# Substitutions in a Minibinder Against a YdhG-like Domain-Containing Protein

The target is a YdhG-like domain-containing protein from Micrococcaceae.

Target sequence: MEKTGQSVEEHLAGVSPRKRRTDAERLLPLFTRVTGQPAEMWGTVIGFGQYHYRYASGHEGDAPAAGFAPRRAATTIYLYDGVDAHRERLERLGPHTTGVGCLYVKDLDAVDLAVLEEIVAASCAALGDAPWPVRDHARRTGPGGTPTAAR

Starting binder sequence: SPVAELRREIKHPLNVFKSEYGESDNPEIAKFVNDMVERRGKELKAAKTLEELEKLYKAVDYDINTKFERRFLGQ

Modelled complex:
């Protein structure tokens, strides 16, 4: 994924319906607090933090450490470590549905935001050992480290 | 565990790929990605053995790094 440089404020101004936008505005301080990172646009995803991942299989890329997207039907909250790790907390969250790596919430007023904070924090922690700086998945550098860049 | 690691190596690319392309302005890209992620996600939930997961890994890798790229990114 790539950062687009679009303003989050400009993106939110175009979001509809109004419920989707007001829920997104409530999530900004929640995600900022949990991650300690500013919000940035990654395409249409409002992302917080960043990491580079590389698996032994050779699959690699960049992603935000946490993110959400205001969608017409629901707010999508991305759990990049997957949904299954959060099953117990999801049972306490309130009304939602899930995809492979995302949570769908139609109404933030109907869910326990403290539980949602716990889910986002746990998801971010599962992605690495540093909260949210730009980093290589194989973080140790020096002789024998796996170089990145144009790689 | 090897099983848990392989589940992560299947699941994580699906999550990132969906977040990147699932809302694409190109309706053919959005459909392909959303259909693929939903199907492979169900297969991931159903898979129980390392052998099943290894087959699924190769299928997802082909979908993302070959099928999608050839169809939409112009290899």
């Amino acid at each position: 994924m790539e950062k687009t440089g679009q303003s989050v404020e400009e993106h939110l101004a175009g979001v509809s319906p109004r419920k989707r936008r007001t829920d997104a505005e409530r999530l900004l301080p929640l995600f900022t607090r949990v991650t300690g990172q500013p919000a940035e646009m990654w395409g249409t995803v409002i992302g917080f933090g960043q990491y580079h991942y590389r698996y032994a299989s050779g699959h690699e890329g960049d992603a935000p450490a946490a993110g959400f997207a205001p969608r017409r039907a629901a707010t999508t909250i991305y759990l990049y470590d997957g949904v299954d790790a959060h099953r117990e907390r999801l049972e306490r969250l309130g009304p939602h549905t899930t995809g492979v790596g995302c949570l769908y919430v139609k109404d933030l007023d109907a869910v326990d935001l403290a539980v949602l904070e716990e889910i986002v924090a746990a998801s971010c922690a599962a992605l690495g050992d540093a909260p949210w700086p730009v980093r290589d998945h194989a973080r140790r550098t020096g002789p024998g480290g796996t170089p990145t860049a144009a790689r | 565990s090897p099983v848990a690691e392989l589940r992560r190596e299947i699941k994580h690319p699906l999550n990132v790929f969906k977040s990147e392309y699932g809302e694409s302005d190109n309706p053919e890209i959005a459909k392909f990605v959303n259909d693929m992620v939903e199907r492979r996600g169900k297969e991931l939930k159903a898979a129980k053995t390392l052998e099943e997961l290894e087959k699924l890994y190769k299928a997802v890798d082909y979908d993302i790094n070959t099928k999608f790229e050839r169809r939409f990114l112009g290899q």

Every structure and outcome here is a prediction, and none rests on a binding measurement.

## Helix 1 and its surroundings

Design 1 makes two substitutions in the starting binder, H12->L and V16->M, and the predicted effect is strongly negative. In the starting model, H12 hydrogen-bonds to target Y51 and Y55, while V16 rests against target M1 and Y53. The variant cannot be placed reliably, so there are no new contacts to compare, and either substitution could be responsible. The starting binder remains the parent sequence, meaning the best so far and the basis of the next design.

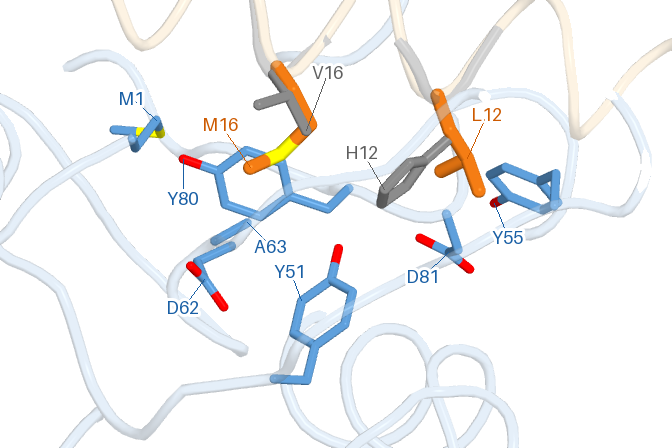
H12->L and V16->M are overlaid on the parent pose near target M1, Y51 and Y55, with old side chains gray, new ones orange and target residues blue. Each close-up shows one of several predicted models, with close polar atoms joined by dashes; the text follows the consensus of the predictions, so the two can differ.

Design 2 combines R8->L with K11->M, to positive predicted effect. R8 has no stable partner, whereas L8 grazes target D81 and W132. K11 only brushes target D81 and G82, but M11 settles against both. An uncharged, flexible side chain may suit this target loop, although the two substitutions are not separated. Binder N15 loses its hydrogen bond to the backbone of target Y80, yet the design becomes the parent sequence.

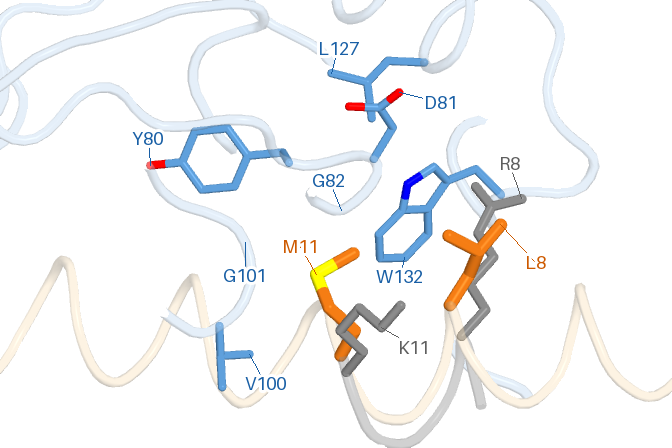
K11->M and R8->L appear with target D81, G82 and W132.

In design 3, Y21->W and K45->Y have a neutral predicted effect. Neither aromatic ring at position 21 engages the target consistently, and on helix 2 the tyrosine gives up only a glancing contact with target T98. Little changes at the interface, and neither substitution is kept.

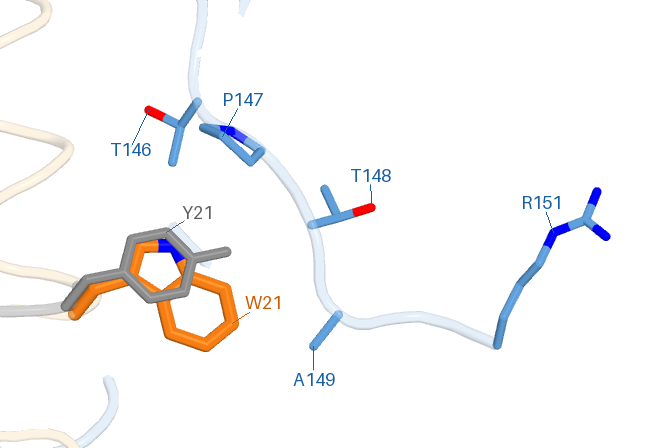
Y21->W is shown with target T146, P147, T148, A149 and R151.

Design 4 places E23->M in the loop after helix 1, leaving the prediction essentially unchanged. Glutamate lies against target R71, while methionine merely skims R71 and T44. A negative charge beside this arginine therefore seems dispensable. The parent sequence retains E23.

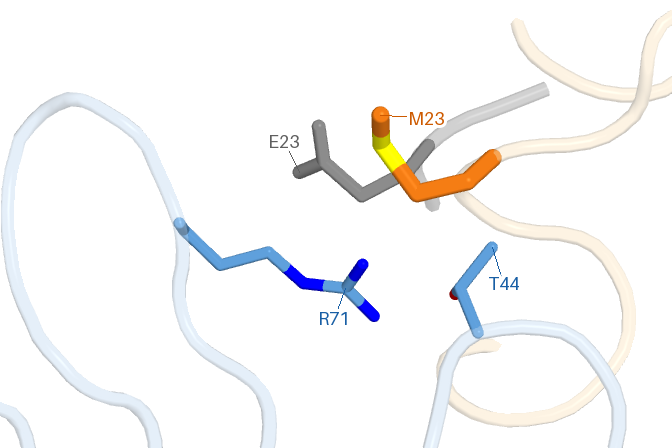
E23->M is drawn beside target T44 and R71.

For design 5, with M11->F and E23->D, the predicted effect is negative. Phenylalanine keeps the contacts with target D81 and G82 and also reaches Y80, V100 and G101. Binder D23 forms a salt bridge with target R71 and a hydrogen bond to target Y78. These gains do not explain the result, though the binder also shifts, perhaps into a poorer overall fit. Both substitutions are dropped.

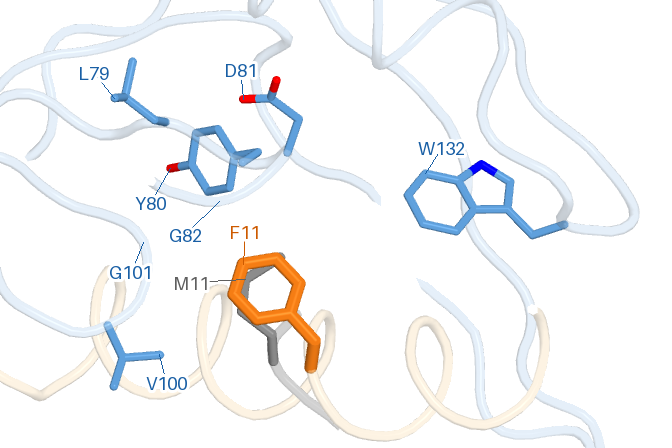
M11->F appears among target Y80, D81, G82, V100 and G101.

## Helix 1 and the target's tyrosines

Design 6 carries S19->D alone, with a large negative predicted effect. The serine hydrogen-bonds to target Y80 and touches target M1; with aspartate, no dependable binding arrangement emerges. A carboxylate is larger than a hydroxyl, is costly to remove from water and cannot donate a hydrogen bond, so this site probably prefers a small neutral group. S19 stays.

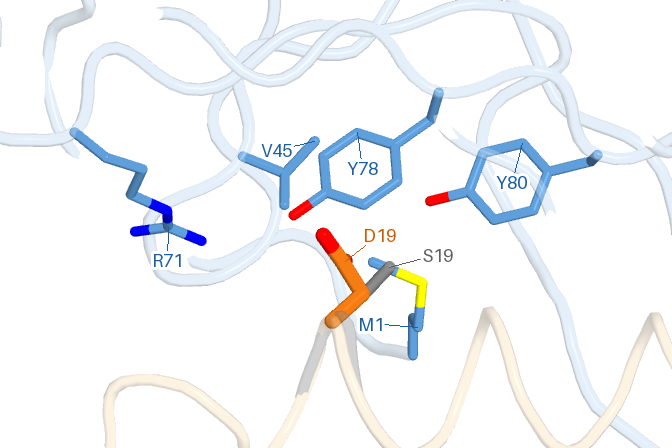
S19->D is overlaid on the parent pose near target M1, Y78 and Y80.

Design 7 pairs V16->S with E20->D, and its predicted effect is sharply negative. In the parent, V16 nestles among target M1, Y53 and Y80, and E20 also meets M1. The variant's position on the target is uncertain. Both replacements offer less nonpolar surface, which plausibly undermines packing against methionine and aromatic rings. Neither is adopted.

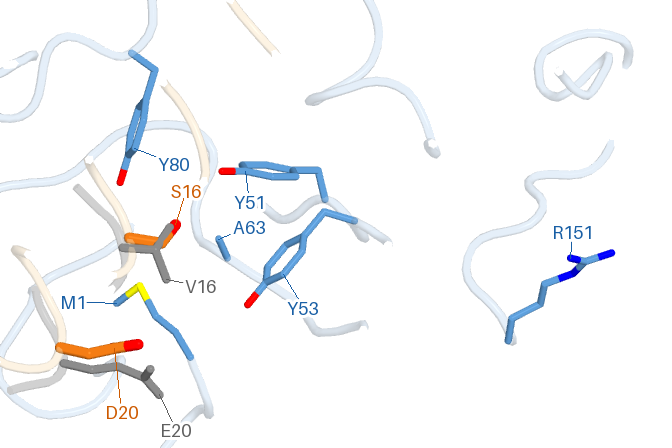
V16->S and E20->D are shown with target M1, Y53, A63 and Y80.

The single substitution of design 8, H12->I, has a strongly positive predicted effect. Histidine hydrogen-bonds to target Y51 and Y55 within an aromatic group that includes Y53, Y80 and W132. Isoleucine gives up those bonds and lies against target Y51 and L127. As the binder repositions, V16 reaches target A63, K18 meets target C102, and N15 regains its bond to the backbone of target Y80, while some contact with target V100 and G101 is lost.

The likely lesson is that hydrophobic fit is worth more here than histidine's hydrogen bonds, which must first repay the cost of shedding water. I12 enters the parent sequence.

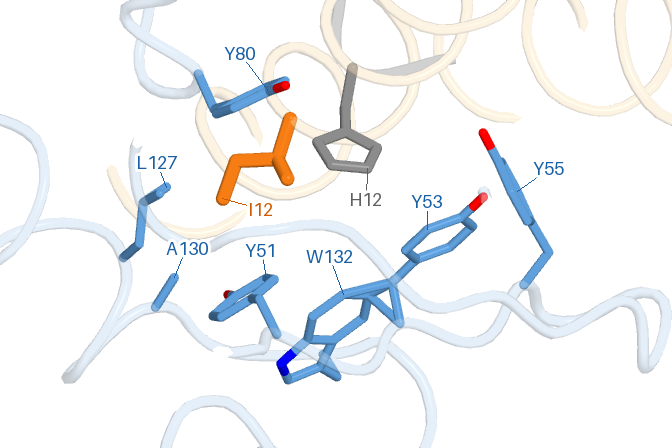
H12->I is drawn with target Y51, Y53, Y55, Y80, L127 and W132.

Design 9 introduces I12->V and V16->T. The predicted effect is strongly negative. The shorter V12 keeps target Y51 but no longer reaches L127. T16 stays near target M1, Y53 and A63, loses Y80 and hydrogen-bonds to Y51. Threonine resembles valine with one methyl replaced by a hydroxyl, and that polarity may be costly here, although this pair alone cannot show it. The parent sequence stands.

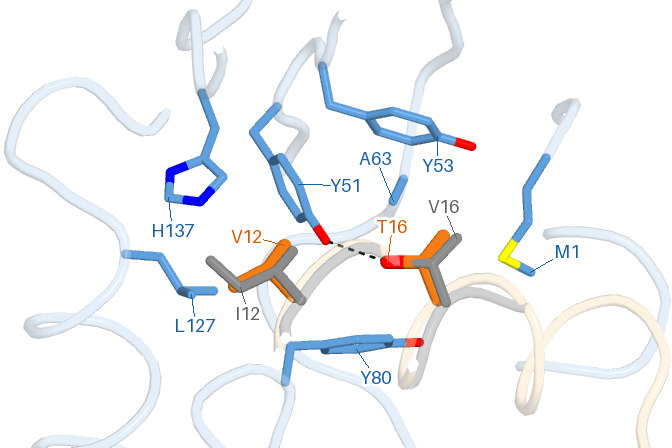
V16->T and I12->V appear with target Y51, Y53, Y80 and L127.

When design 10 joins V16->T to E20->V, the predicted effect is again strongly negative. Position 20 still touches target M1, but the binder moves, and T16 trades valine's packing against target M1, Y53, A63 and Y80 for a hydrogen bond to Y51. The recurring losses suggest that position 16 should be nonpolar, though each involves a second substitution. The design is set aside.

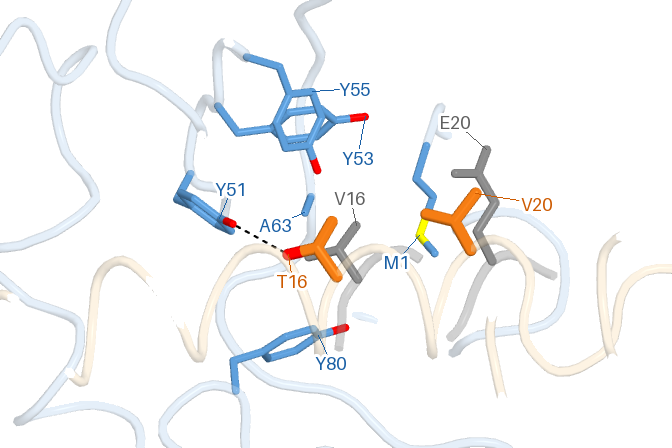
V16->T and E20->V are shown near target M1, Y51, Y53 and A63.

## Helices 2 and 3 and the near end of helix 1

Design 11, with A46->K and N65->L, has a negative predicted effect. Position 46 on helix 2 makes no lasting target contact in either form. On helix 3, leucine lies against target Y55 and H59 just as asparagine does. The contacts offer no clear reason for the decline, and the parent sequence is unchanged.

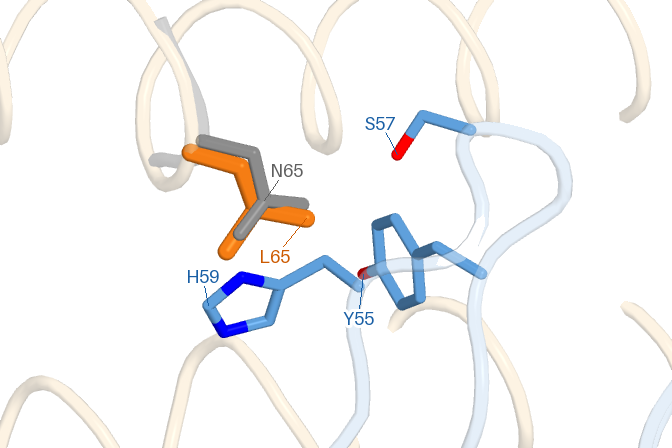
N65->L is drawn beside target Y55, S57 and H59.

In design 12, L8->N and P13->H together give a positive predicted effect. L8 rests against target D81, whereas N8 only grazes D81 and A126. H13 keeps proline's contact with target Y55 and adds Y53. Its ring may suit these tyrosines, and replacing proline restores a backbone NH that could steady helix 1. The credit cannot be divided, and both substitutions pass into the parent sequence.

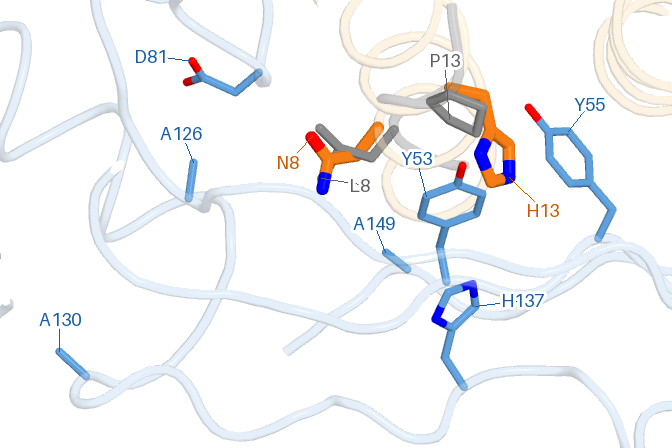
P13->H and L8->N appear with target Y53, Y55, D81 and A126.

Design 13 makes only G41->V, in helix 2, and the predicted effect is strongly negative. Glycine scarcely reaches target V100, while valine presses against it. Some contacts form elsewhere, but binder V37, K18 and S19 lose target V100, C102 and M1, respectively. The added bulk probably acts as a wedge where glycine allows a close approach. G41 is retained.

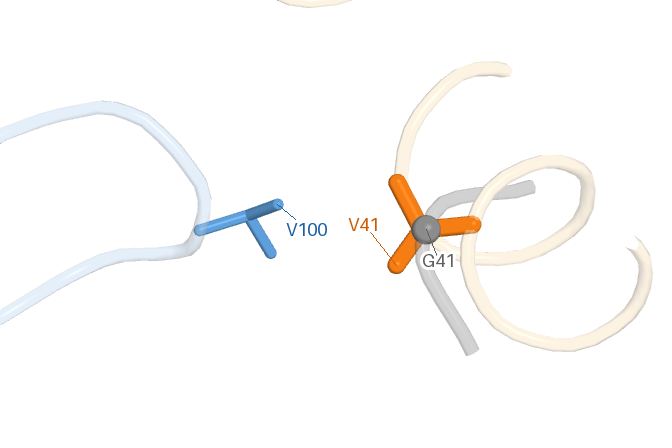
G41->V is shown beside target V100.

Design 14 combines K45->H and N65->Y, with a large negative predicted effect. The lysine's salt bridge to target D84 becomes a hydrogen bond from a largely uncharged histidine. Y65 still meets target Y55 and H59, but the binder shifts: H13 loses target Y53, and D61 loses target Y55 and its bond to the backbone of target S57. Lost charge, added bulk or both may be responsible. Neither substitution is kept.

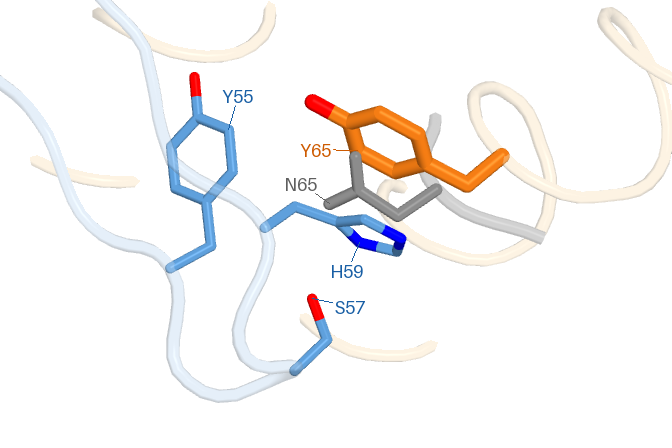
N65->Y appears with target Y55, S57 and H59.

## Helix 3 and the target loop at S57

For S19->D with D61->I, design 15, the predicted effect is strongly negative. In the parent, S19 hydrogen-bonds to target Y80, while D61 lies against target Y55 and bonds to both the backbone and side chain of target S57. The variant yields no trustworthy placement. Because S19->D is enough to cause this in design 6, little can be learned about I61. The parent sequence stands.

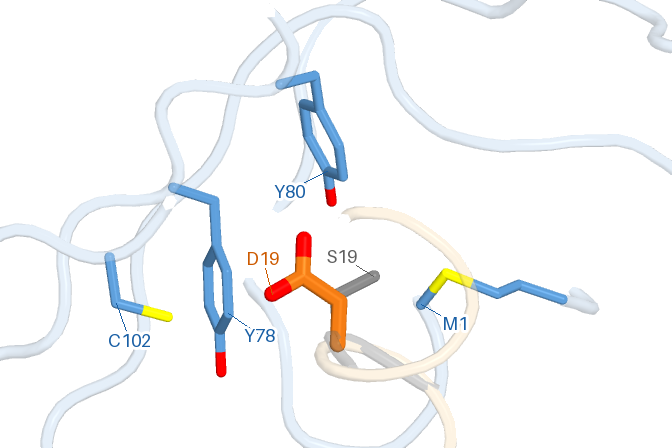
S19->D is overlaid on the parent pose with target M1, Y78, Y80 and C102.

Design 16 contains H13->L and D61->E, whose joint predicted effect is heavily negative. Leucine touches target Y53 and Y55 as histidine does, and glutamate preserves aspartate's hydrogen bonds to target S57, so the contacts leave the loss unexplained. The longer acid may bond with poorer geometry, or the histidine ring may matter. Both substitutions are discarded.

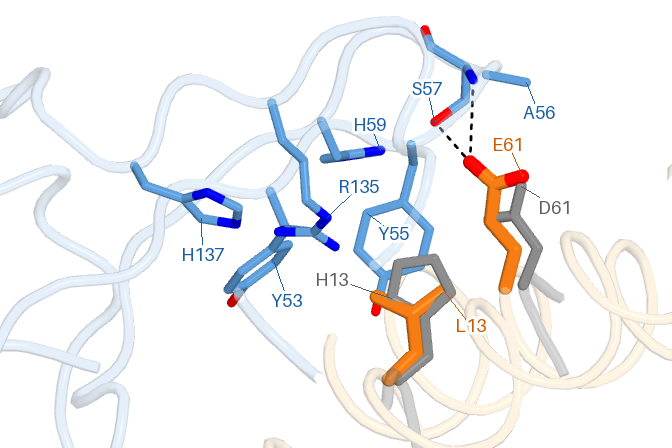
D61->E and H13->L are drawn with target Y53, Y55, A56 and S57.

With E38->K and D61->W, design 17 shows a strongly negative predicted effect. Position 38 only brushes target V100 before and after. Tryptophan touches target Y55 and S57 and still hydrogen-bonds to the serine, but the bond to its backbone is gone. A compact carboxylate probably suits this loop better, though the charge reversal at 38 may contribute. The parent sequence keeps E38 and D61.

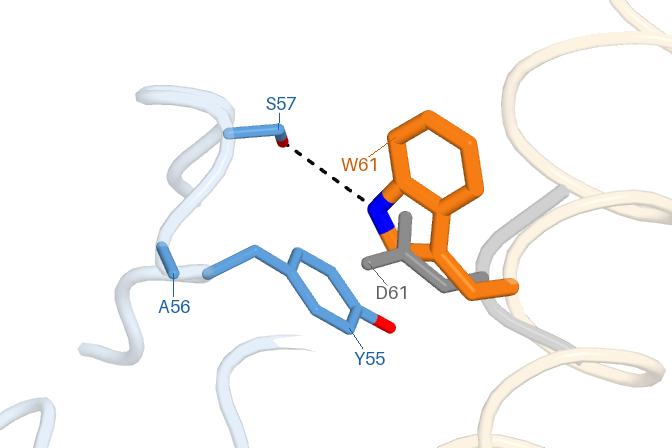
D61->W appears beside target Y55, A56 and S57.

## Contacts with target L127, M1 and V100

Design 18 tests I12->V alone, and the predicted effect is about neutral. Valine keeps target Y51 and loses L127, so the latter contact seems to matter little. This also points to V16->T as the main liability in design 9. The parent sequence retains I12.

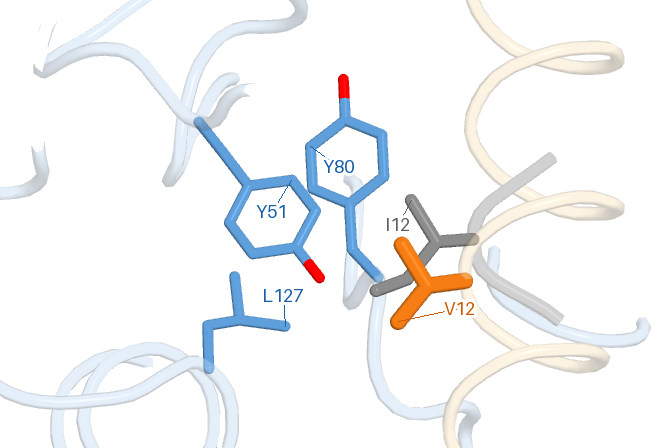
I12->V is shown with target Y51, Y80 and L127.

Design 19 couples E20->I to G41->V, for a strongly negative predicted effect. Isoleucine touches target M1 as glutamate does. V41 again bears on target V100, and binder M11, K18 and S19 lose target V100, C102 and M1, respectively, despite gains elsewhere. The resemblance to design 13 suggests that G41->V is sufficient to explain the loss. Neither substitution is carried forward.

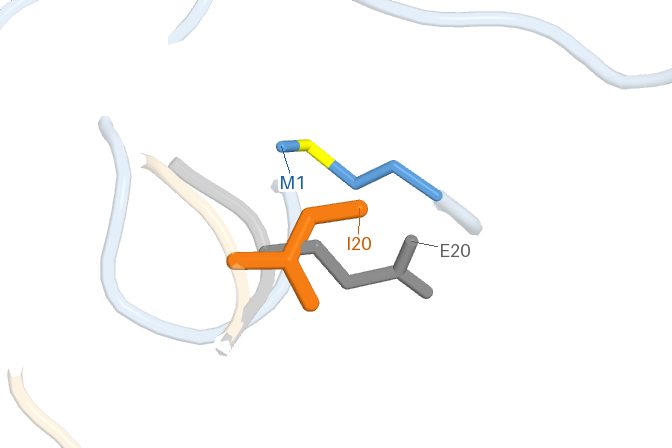
E20->I is drawn beside target M1.

## What the target wants from a binder

Design 12 is the best overall and is predicted to be far better than the start. It carries R8->N, K11->M, H12->I and P13->H.

Final binder sequence: SPVAELRNEIMIHLNVFKSEYGESDNPEIAKFVNDMVERRGKELKAAKTLEELEKLYKAVDYDINTKFERRFLGQ

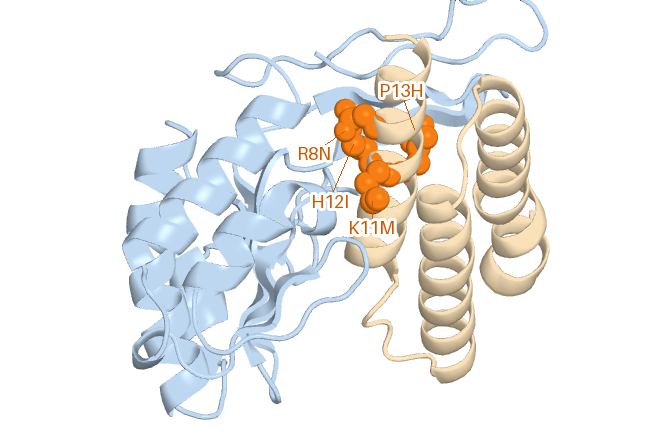
The final complex is shown with the target pale blue, the binder pale orange and side chains that differ from the start as orange spheres.

The predictions favor a helix 1 that presents compact nonpolar side chains to the target's tyrosines. The clearest case is isoleucine, or about equally valine, at binder position 12 against target Y51. Paired substitutions support valine at 16 among target M1, Y53, A63 and Y80, methionine at 11 beside target D81 and G82, and histidine at 13 against target Y53 and Y55. Small neutral polar residues, N15 and S19, supply hydrogen bonds to target Y80.

On the other helices, the favored binder leaves room for target V100 with glycine at 41. With less direct support, it keeps lysine at 45 opposite target D84, aspartate at 61 bonded to target S57, and asparagine at 65 beside target Y55 and H59.

The predictions argue most directly against aspartate at 19 and valine at 41. Designs with a polar residue at 16 or larger residues at 61 or 65 also fare poorly, always alongside another substitution. Added contacts alone are an unreliable guide, since these models appear to favor side chains that let the neighboring parts of the interface fit as well.